Interviewer: The target is a glycosyltransferase family 9 protein from a Verrucomicrobiota bacterium: MTHRLMYNPHLHTNQMFEAMVESLTRDPSVLPTFDFTPAANQPLAGFRPSLSEVAEINALLQRENPRIGSAPLILLNPNASDLLPLRRWPPLRYVQLARRLLERYSDLFIGFTGAPAEAAPNNRLADEVGSDRVIRLAGKTTLRQVLVLYTRSEILVTNDSGPAHFASMTPIRVVTLFGPETPALFAARSPNATALWAGIACSPCVNAYNNRQSVCRNNLCMQAITVDDVFEKVTHIYDSLKRSTSGN

The starting minibinder is: GHWYLEVDVDKVRQVMYQELANFGFTDKDDAKEMKDLIVEYAKSGRLTEDMERRVEKLLAKIGLPGVEPVAYVNAVLGSFLYEAAQYVKVRHS

The two are predicted to dock like this:
Amino acid sequence: MTHRLMYNPHLHTNQMFEAMVESLTRDPSVLPTFDFTPAANQPLAGFRPSLSEVAEINALLQRENPRIGSAPLILLNPNASDLLPLRRWPPLRYVQLARRLLERYSDLFIGFTGAPAEAAPNNRLADEVGSDRVIRLAGKTTLRQVLVLYTRSEILVTNDSGPAHFASMTPIRVVTLFGPETPALFAARSPNATALWAGIACSPCVNAYNNRQSVCRNNLCMQAITVDDVFEKVTHIYDSLKRSTSGN
Amino acid sequence: GHWYLEVDVDKVRQVMYQELANFGFTDKDDAKEMKDLIVEYAKSGRLTEDMERRVEKLLAKIGLPGVEPVAYVNAVLGSFLYEAAQYVKVRHS
Repeated sequence: MTHRLMYNPHLHTNQMFEAMVESLTRDPSVLPTFDFTPAANQPLAGFRPSLSEVAEINALLQRENPRIGSAPLILLNPNASDLLPLRRWPPLRYVQLARRLLERYSDLFIGFTGAPAEAAPNNRLADEVGSDRVIRLAGKTTLRQVLVLYTRSEILVTNDSGPAHFASMTPIRVVTLFGPETPALFAARSPNATALWAGIACSPCVNAYNNRQSVCRNNLCMQAITVDDVFEKVTHIYDSLKRSTSGN
Repeated sequence: GHWYLEVDVDKVRQVMYQELANFGFTDKDDAKEMKDLIVEYAKSGRLTEDMERRVEKLLAKIGLPGVEPVAYVNAVLGSFLYEAAQYVKVRHS
């Protein structure tokens, strides 16, 4: 069923957002005026796993790659929602990113995460990296266990909104790649979240006006985000984390 | 003419329940209760103490005790808005 709600483009930018929330109510025919103001800066989420939960994740990591021990781990989630596959950063670029990070940091491990259905394509990317410091994690954790994994890991890099928002419940640093949608409206509001967006002329192409329709050929907006761009951001964050843990 | 938003309500609702399932809620009644709490939070701008207790109880049922209620509802809401945006169109008549 399609509903029509009056829209005034001169008032404010989140009327689309308000319409989506109103659609979840029993009687969405009334246009609401929300005083919805999400916290501008969310406090750092404080999820704290038990010692036994940490031990279980470490055992899983050890089983999947016996070389890992307590080594630092960066997570890559290269998957995209079926709802808008134009959001997918080219999968080979995740491989190139992984190779460069492993070359830069001799003690680092790279983990590929995802749902069980994503395991086969993720495992192919892990094989393509060609390193003994890669861990195949797709489909191997419960929902709670992935939170524990995030607390054990340094950085998550993804183009998928679900994992990025889910990770915001933990202190992990998240680098989220945006193409068709603007990070101004959709980025996680965690102090540990970072958005990368090329901002090319055809982006955002999925927005409130939707009349331009998302017929962007071959997701050029995502392709404008280079491996160098992501590598620079990730290494900047990682080096900052290493300075903090070294103390002074 | 005038501007209006054309909303595919059925698809938007489907996205919310899909996100709730992705975030751990596969039981239909529990997902509906969580959805109602998220909607109330979005409209009022806060979780009351009663709402927090209800979120905590639901989170315990899906194996997520100790996750902060505000963090969880913000995460689901943010992901929902991102995924559902494609089903809201700006039209001119």

Designer: All structures and binding effects here are computed, not measured, and would need experimental confirmation.

Interviewer: Is the mutant with E40A, R54Q and V90P a tighter or looser binder than the starting template?

Designer: Neither; predicted affinity is about level, so the template stays. Binder positions 40 and 54 make no steady target contact. In the second strand, proline lacks an amide hydrogen and drops V90's backbone hydrogen bond to target A208, but still rests against it and Y7.

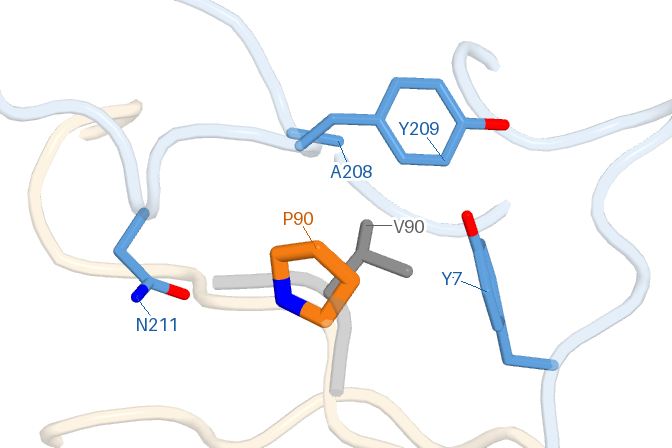
V90P near target Y7, A208 and Y209, with the old side chain gray, the new one orange and target residues blue. Dashes in these pictures mark polar contacts in a single prediction; the text goes by what most predictions agree on, which may be fewer bonds.

Interviewer: Does F23S with E68I and N74Q gain or lose affinity?

Designer: It loses a great deal in the prediction. F23, in the binder's first helix, packs against target F166, which little serine hardly reaches. Q74 loses N74's hydrogen bond to target Q42, while loop position 68 stays peripheral. Either loss could matter.

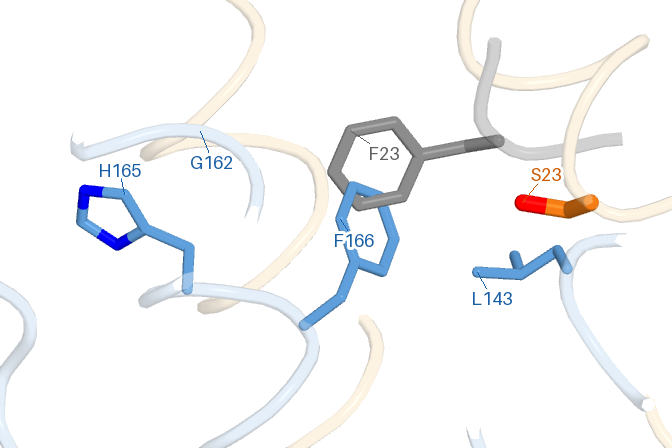
F23S beside target L143, H165 and F166.

Interviewer: Would G78N with E83K bind more weakly or more strongly?

Designer: Probably neither, by the model, and the template stands. In the fourth helix, N78 settles against target H165. E83 pairs with target R87 but sits near the like-charged D160; lysine pairs with D160 instead. One salt bridge may simply replace another.

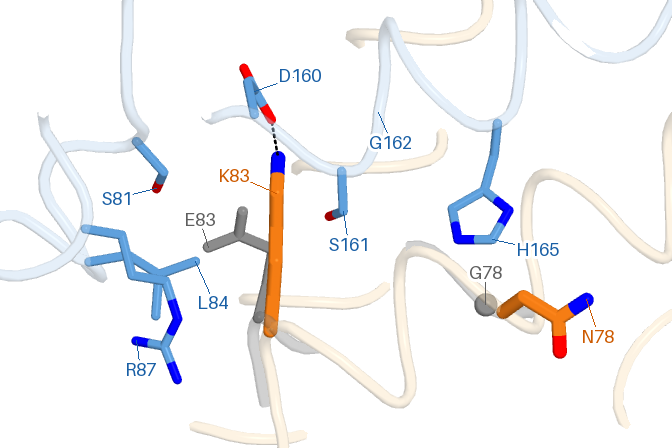
E83K and G78N near target R87, D160 and H165.

Interviewer: Will S79L and F80W let the binder engage more strongly?

Designer: No, far less strongly, as computed. In the template's fourth helix, S79 lies against target H165, and F80 against target M20 and L24. Both swaps add bulk, so crowding is plausible, but the mutant has no reliable pose to inspect.

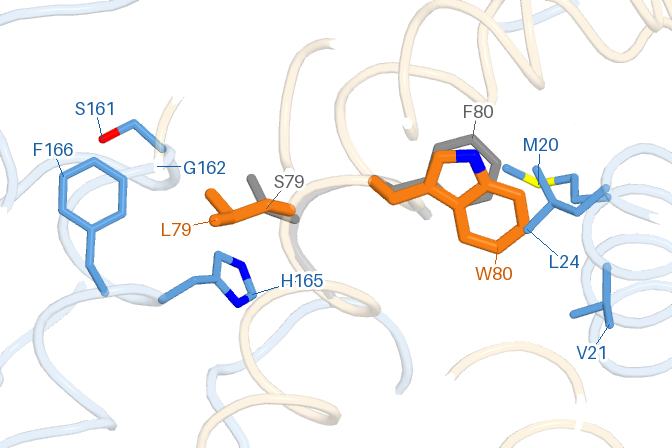
F80W and S79L with target M20, L24 and H165.

Interviewer: Is D10M with A85L tighter or looser?

Designer: Looser, the model says. M10, in the first helix, loses aspartate's hydrogen bond to the backbone of target M1. L85, in the fourth, keeps target M20 but exchanges target F186 for M16. The larger side chain may fit less well there.

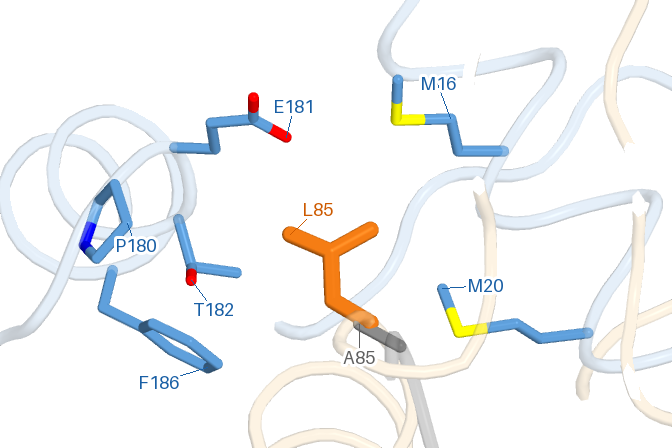
A85L among target M16, M20 and F186.

Interviewer: Do E6L, K43I and E83W gain or lose affinity?

Designer: They are predicted to lose it. L6 still touches target T2, but I43, in the second helix, gives up lysine's salt bridge to target E22 and its contact with F34. W83 leans on target S81 with no charged partner. Removing both salt bridges may be the cost.

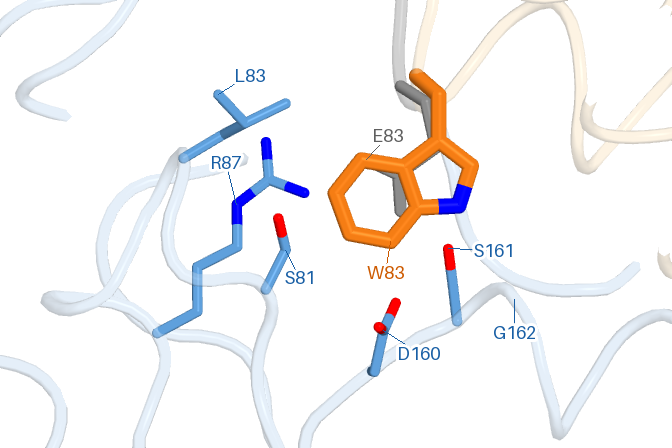
E83W near target S81, R87 and D160.

Interviewer: Would D8W, A84I and V88Y bind more weakly or more strongly?

Designer: More weakly, the prediction suggests. W8 only grazes the target, and I84 keeps alanine's contact with target M20. In the second strand, Y88 leaves target M16 and reaches F17, A208 and R212. Meanwhile the binder's V12, A42 and L77 lose hydrophobic contacts, so the added bulk may disturb the seating.

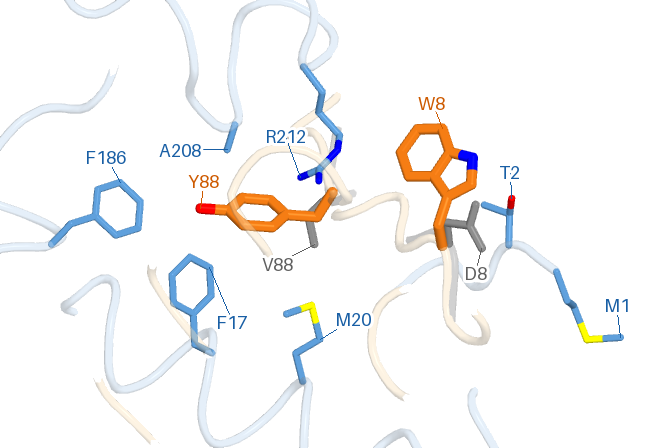
V88Y and D8W with target M1, F17, M20 and R212.

Interviewer: Will L64V and G78Q strengthen engagement?

Designer: No, the model has it falling sharply. The template's loop residue L64 lies against target R144, and G78 just brushes target H165. No trustworthy pose emerges for the mutant, so contacts cannot say which swap hurts.

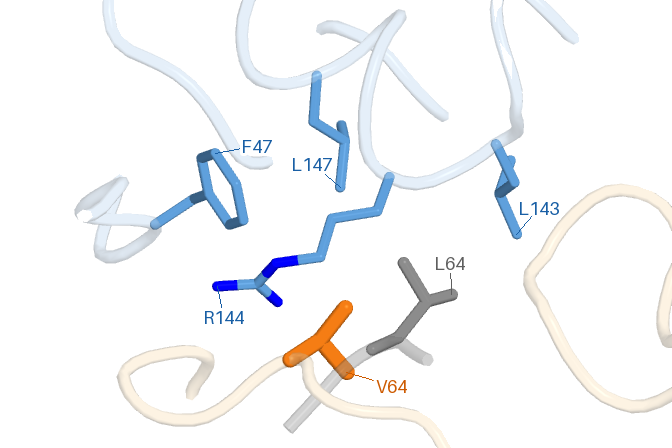
L64V near target F47, L143, R144 and L147.

Interviewer: Is F23M with A42V and G63L tighter or looser?

Designer: Tighter in the prediction, and this becomes the template. M23 preserves the contact with target F166. In the second helix, V42 adds target F34 to alanine's V21 and F36, perhaps filling that hydrophobic patch better. L63 loses glycine's backbone hydrogen bond to target R144. No swap can be credited alone.

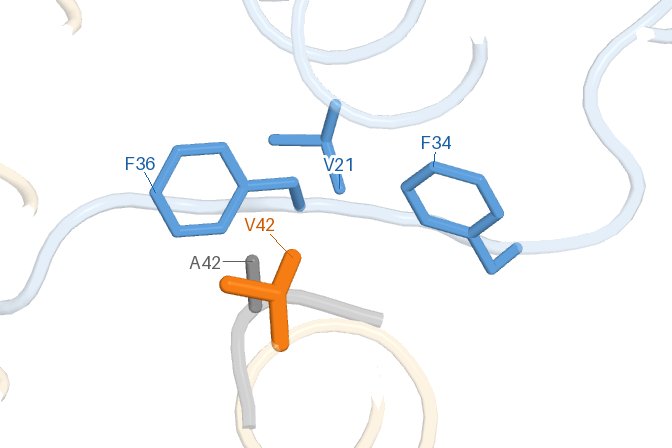
A42V against target V21, F34 and F36.

Interviewer: Do P65D and Y82S gain or lose affinity on that template?

Designer: They gain it, as modelled, and both carry forward. Loop residue D65 keeps the backbone hydrogen bond to target R144 and adds a salt bridge, while binder L63 recovers its own bond there. In the fourth helix, S82 keeps target F186 but sheds tyrosine's contacts with R87, S161 and E181. The charge pairing is a plausible contributor, though untested alone.

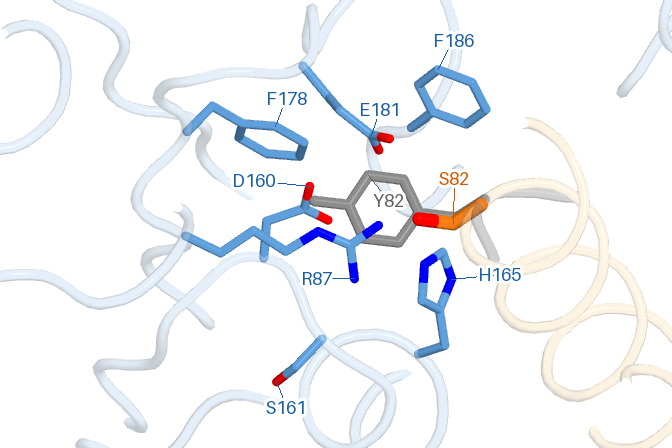
Y82S near target R87, S161, E181 and F186.

Interviewer: Would L77D, F80L and R91K bind more weakly or more strongly?

Designer: More weakly, by computation. D77 finds a salt bridge with target R189, but L80 leaves target M20 and L24 for F17, and K91 loses arginine's hydrogen bond to target N211. The new charge pair seems not to repay those losses.

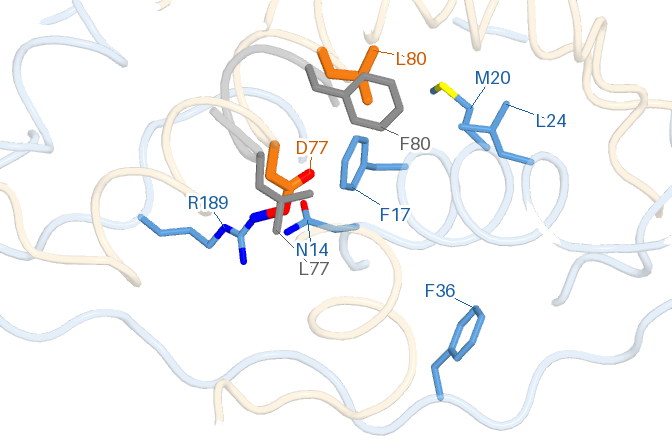
F80L and L77D with target F17, M20, L24 and R189.

Interviewer: Will V12R and L64F make it engage more strongly?

Designer: No, less strongly, the model predicts. R12, in the first helix, adds hydrogen bonds to target M20 and S23, where valine simply packs. F64 extends from target R144 to F47 and L147. Yet binder R13 and K35 lose their bonds to the backbone of target residues 23 to 25, which may outweigh the additions.

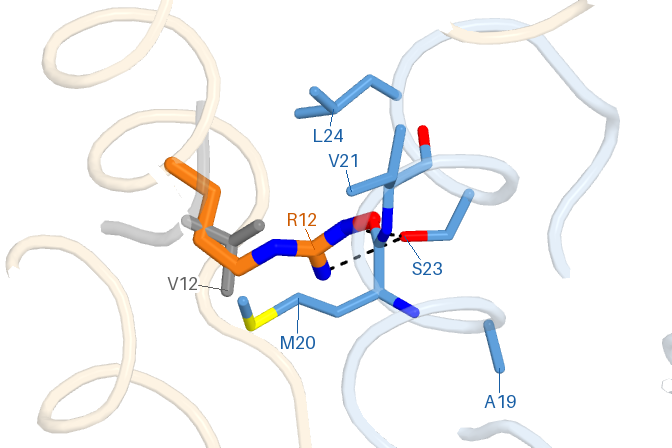
V12R beside target M20, S23 and L24.

Interviewer: Is D8Y with L64V tighter or looser?

Designer: Much looser, as predicted. Y8, in the first strand, picks up target T2, but V64 only skims target R144, where leucine packs. Both mutants containing L64V fare very badly, which suggests valine is too short, although each has a second swap.

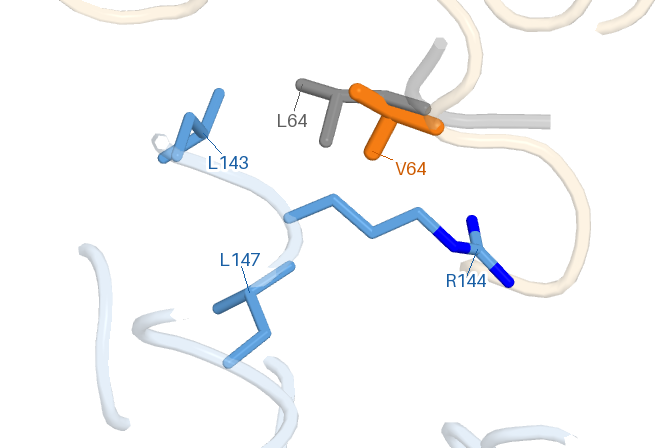
L64V beside target L143, R144 and L147.

Interviewer: Do R13N and K89H gain or lose affinity?

Designer: Neither; modelled affinity is roughly conserved, and the template is unchanged. N13 keeps the hydrogen bond to target S23's backbone and the contact with L24, though it loses T25. H89 rests on target N211 as lysine does.

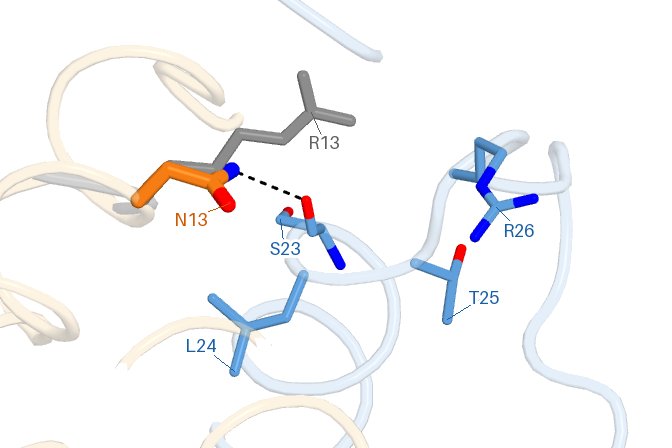
R13N near target S23, L24 and T25.

Interviewer: Would V9P and L63M bind more weakly or more strongly?

Designer: Probably about equally in the model, so neither is kept. P9 loses the backbone hydrogen bond to target M1 but still packs against H3 and S23. M63 bonds to target R144 through its backbone, which needs no particular side chain.

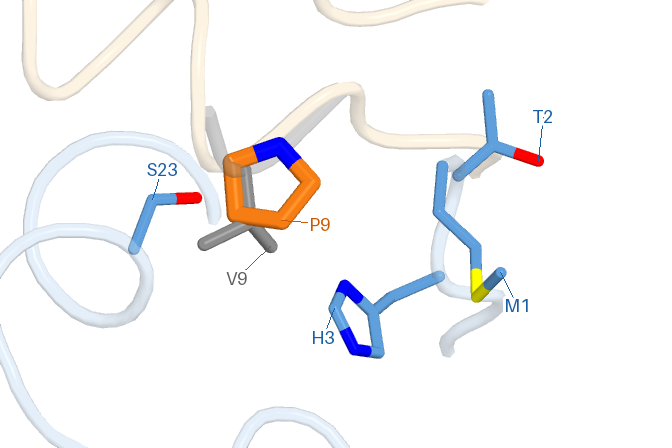
V9P with target M1, H3 and S23.

Interviewer: Will Y4K and L81V strengthen engagement?

Designer: No, it is predicted to stay similar, and the template holds. K4, in the first strand, loses tyrosine's contacts with target R4. V81, in the fourth helix, retains target F17 and M20 and adds L185 and F186. The effects may be small or may cancel.

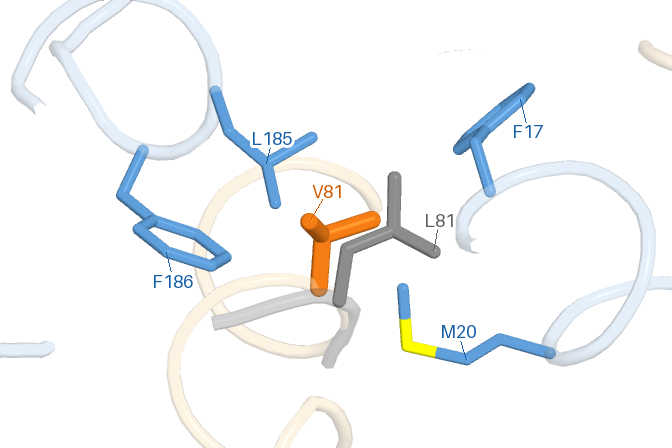
L81V among target F17, M20, L185 and F186.

Interviewer: Is D10R with V90N tighter or looser?

Designer: Tighter by prediction, so both swaps are kept. R10 gives up the hydrogen bond to target M1. N90 stays against target Y7 and loses Y209, but now bonds to the backbone of target A208 through its side chain, and to N211 through its own backbone. That polar anchoring may help, though the swaps are not separated.

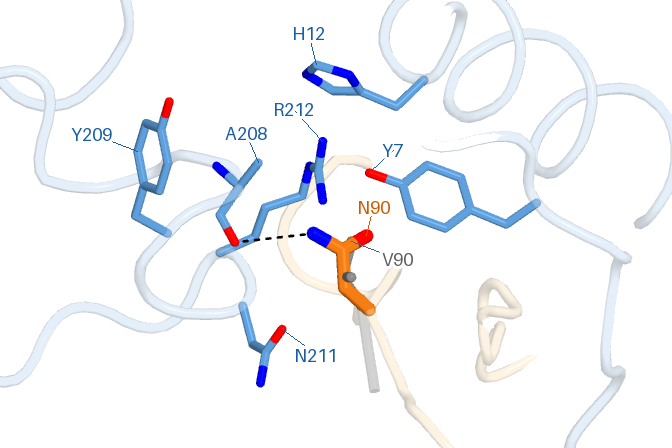
V90N near target Y7, A208 and N211.

Interviewer: Which design comes out best overall?

Designer: That one, carrying D10R, F23M, A42V, G63L, P65D, Y82S and V90N. It is predicted to bind far better than the start, with a confidently modelled interface: GHWYLEVDVRKVRQVMYQELANMGFTDKDDAKEMKDLIVEYVKSGRLTEDMERRVEKLLAKILLDGVEPVAYVNAVLGSFLSEAAQYVKNRHS

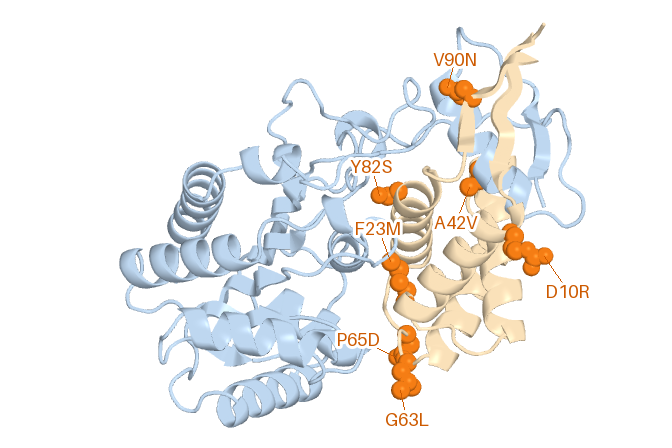
The whole final complex, with the target pale blue, the binder pale orange and side chains that differ from the start as orange spheres.

Interviewer: What does this target want from a binder?

Designer: The predictions favor a strand, around binder L5 and V7, paired with the target's N-terminal strand, and hydrophobic cover for target M20, V21 and L24 from binder V12, V39, V42, F80 and V88. They favor methionine or phenylalanine at binder 23 against target F166, and valine at 42 against target F34 and F36.

Around target R144, the preferred loop has leucine at 64 and aspartate at 65. Elsewhere the best model keeps lysine at 43 for target E22, a charge at 83, and hydrogen-bonding asparagines at 74 and 90. Serine suffices at 82, where the final model again shows bonds to target R87 and E181.

The predictions argue against shortening binder 64, replacing F80, putting serine at 23, or adding bulk at 12, 79, 84, 85 and 88. Since every swap comes with companions, these preferences are inferences, and extra contacts often fail to improve predicted binding when existing ones are lost.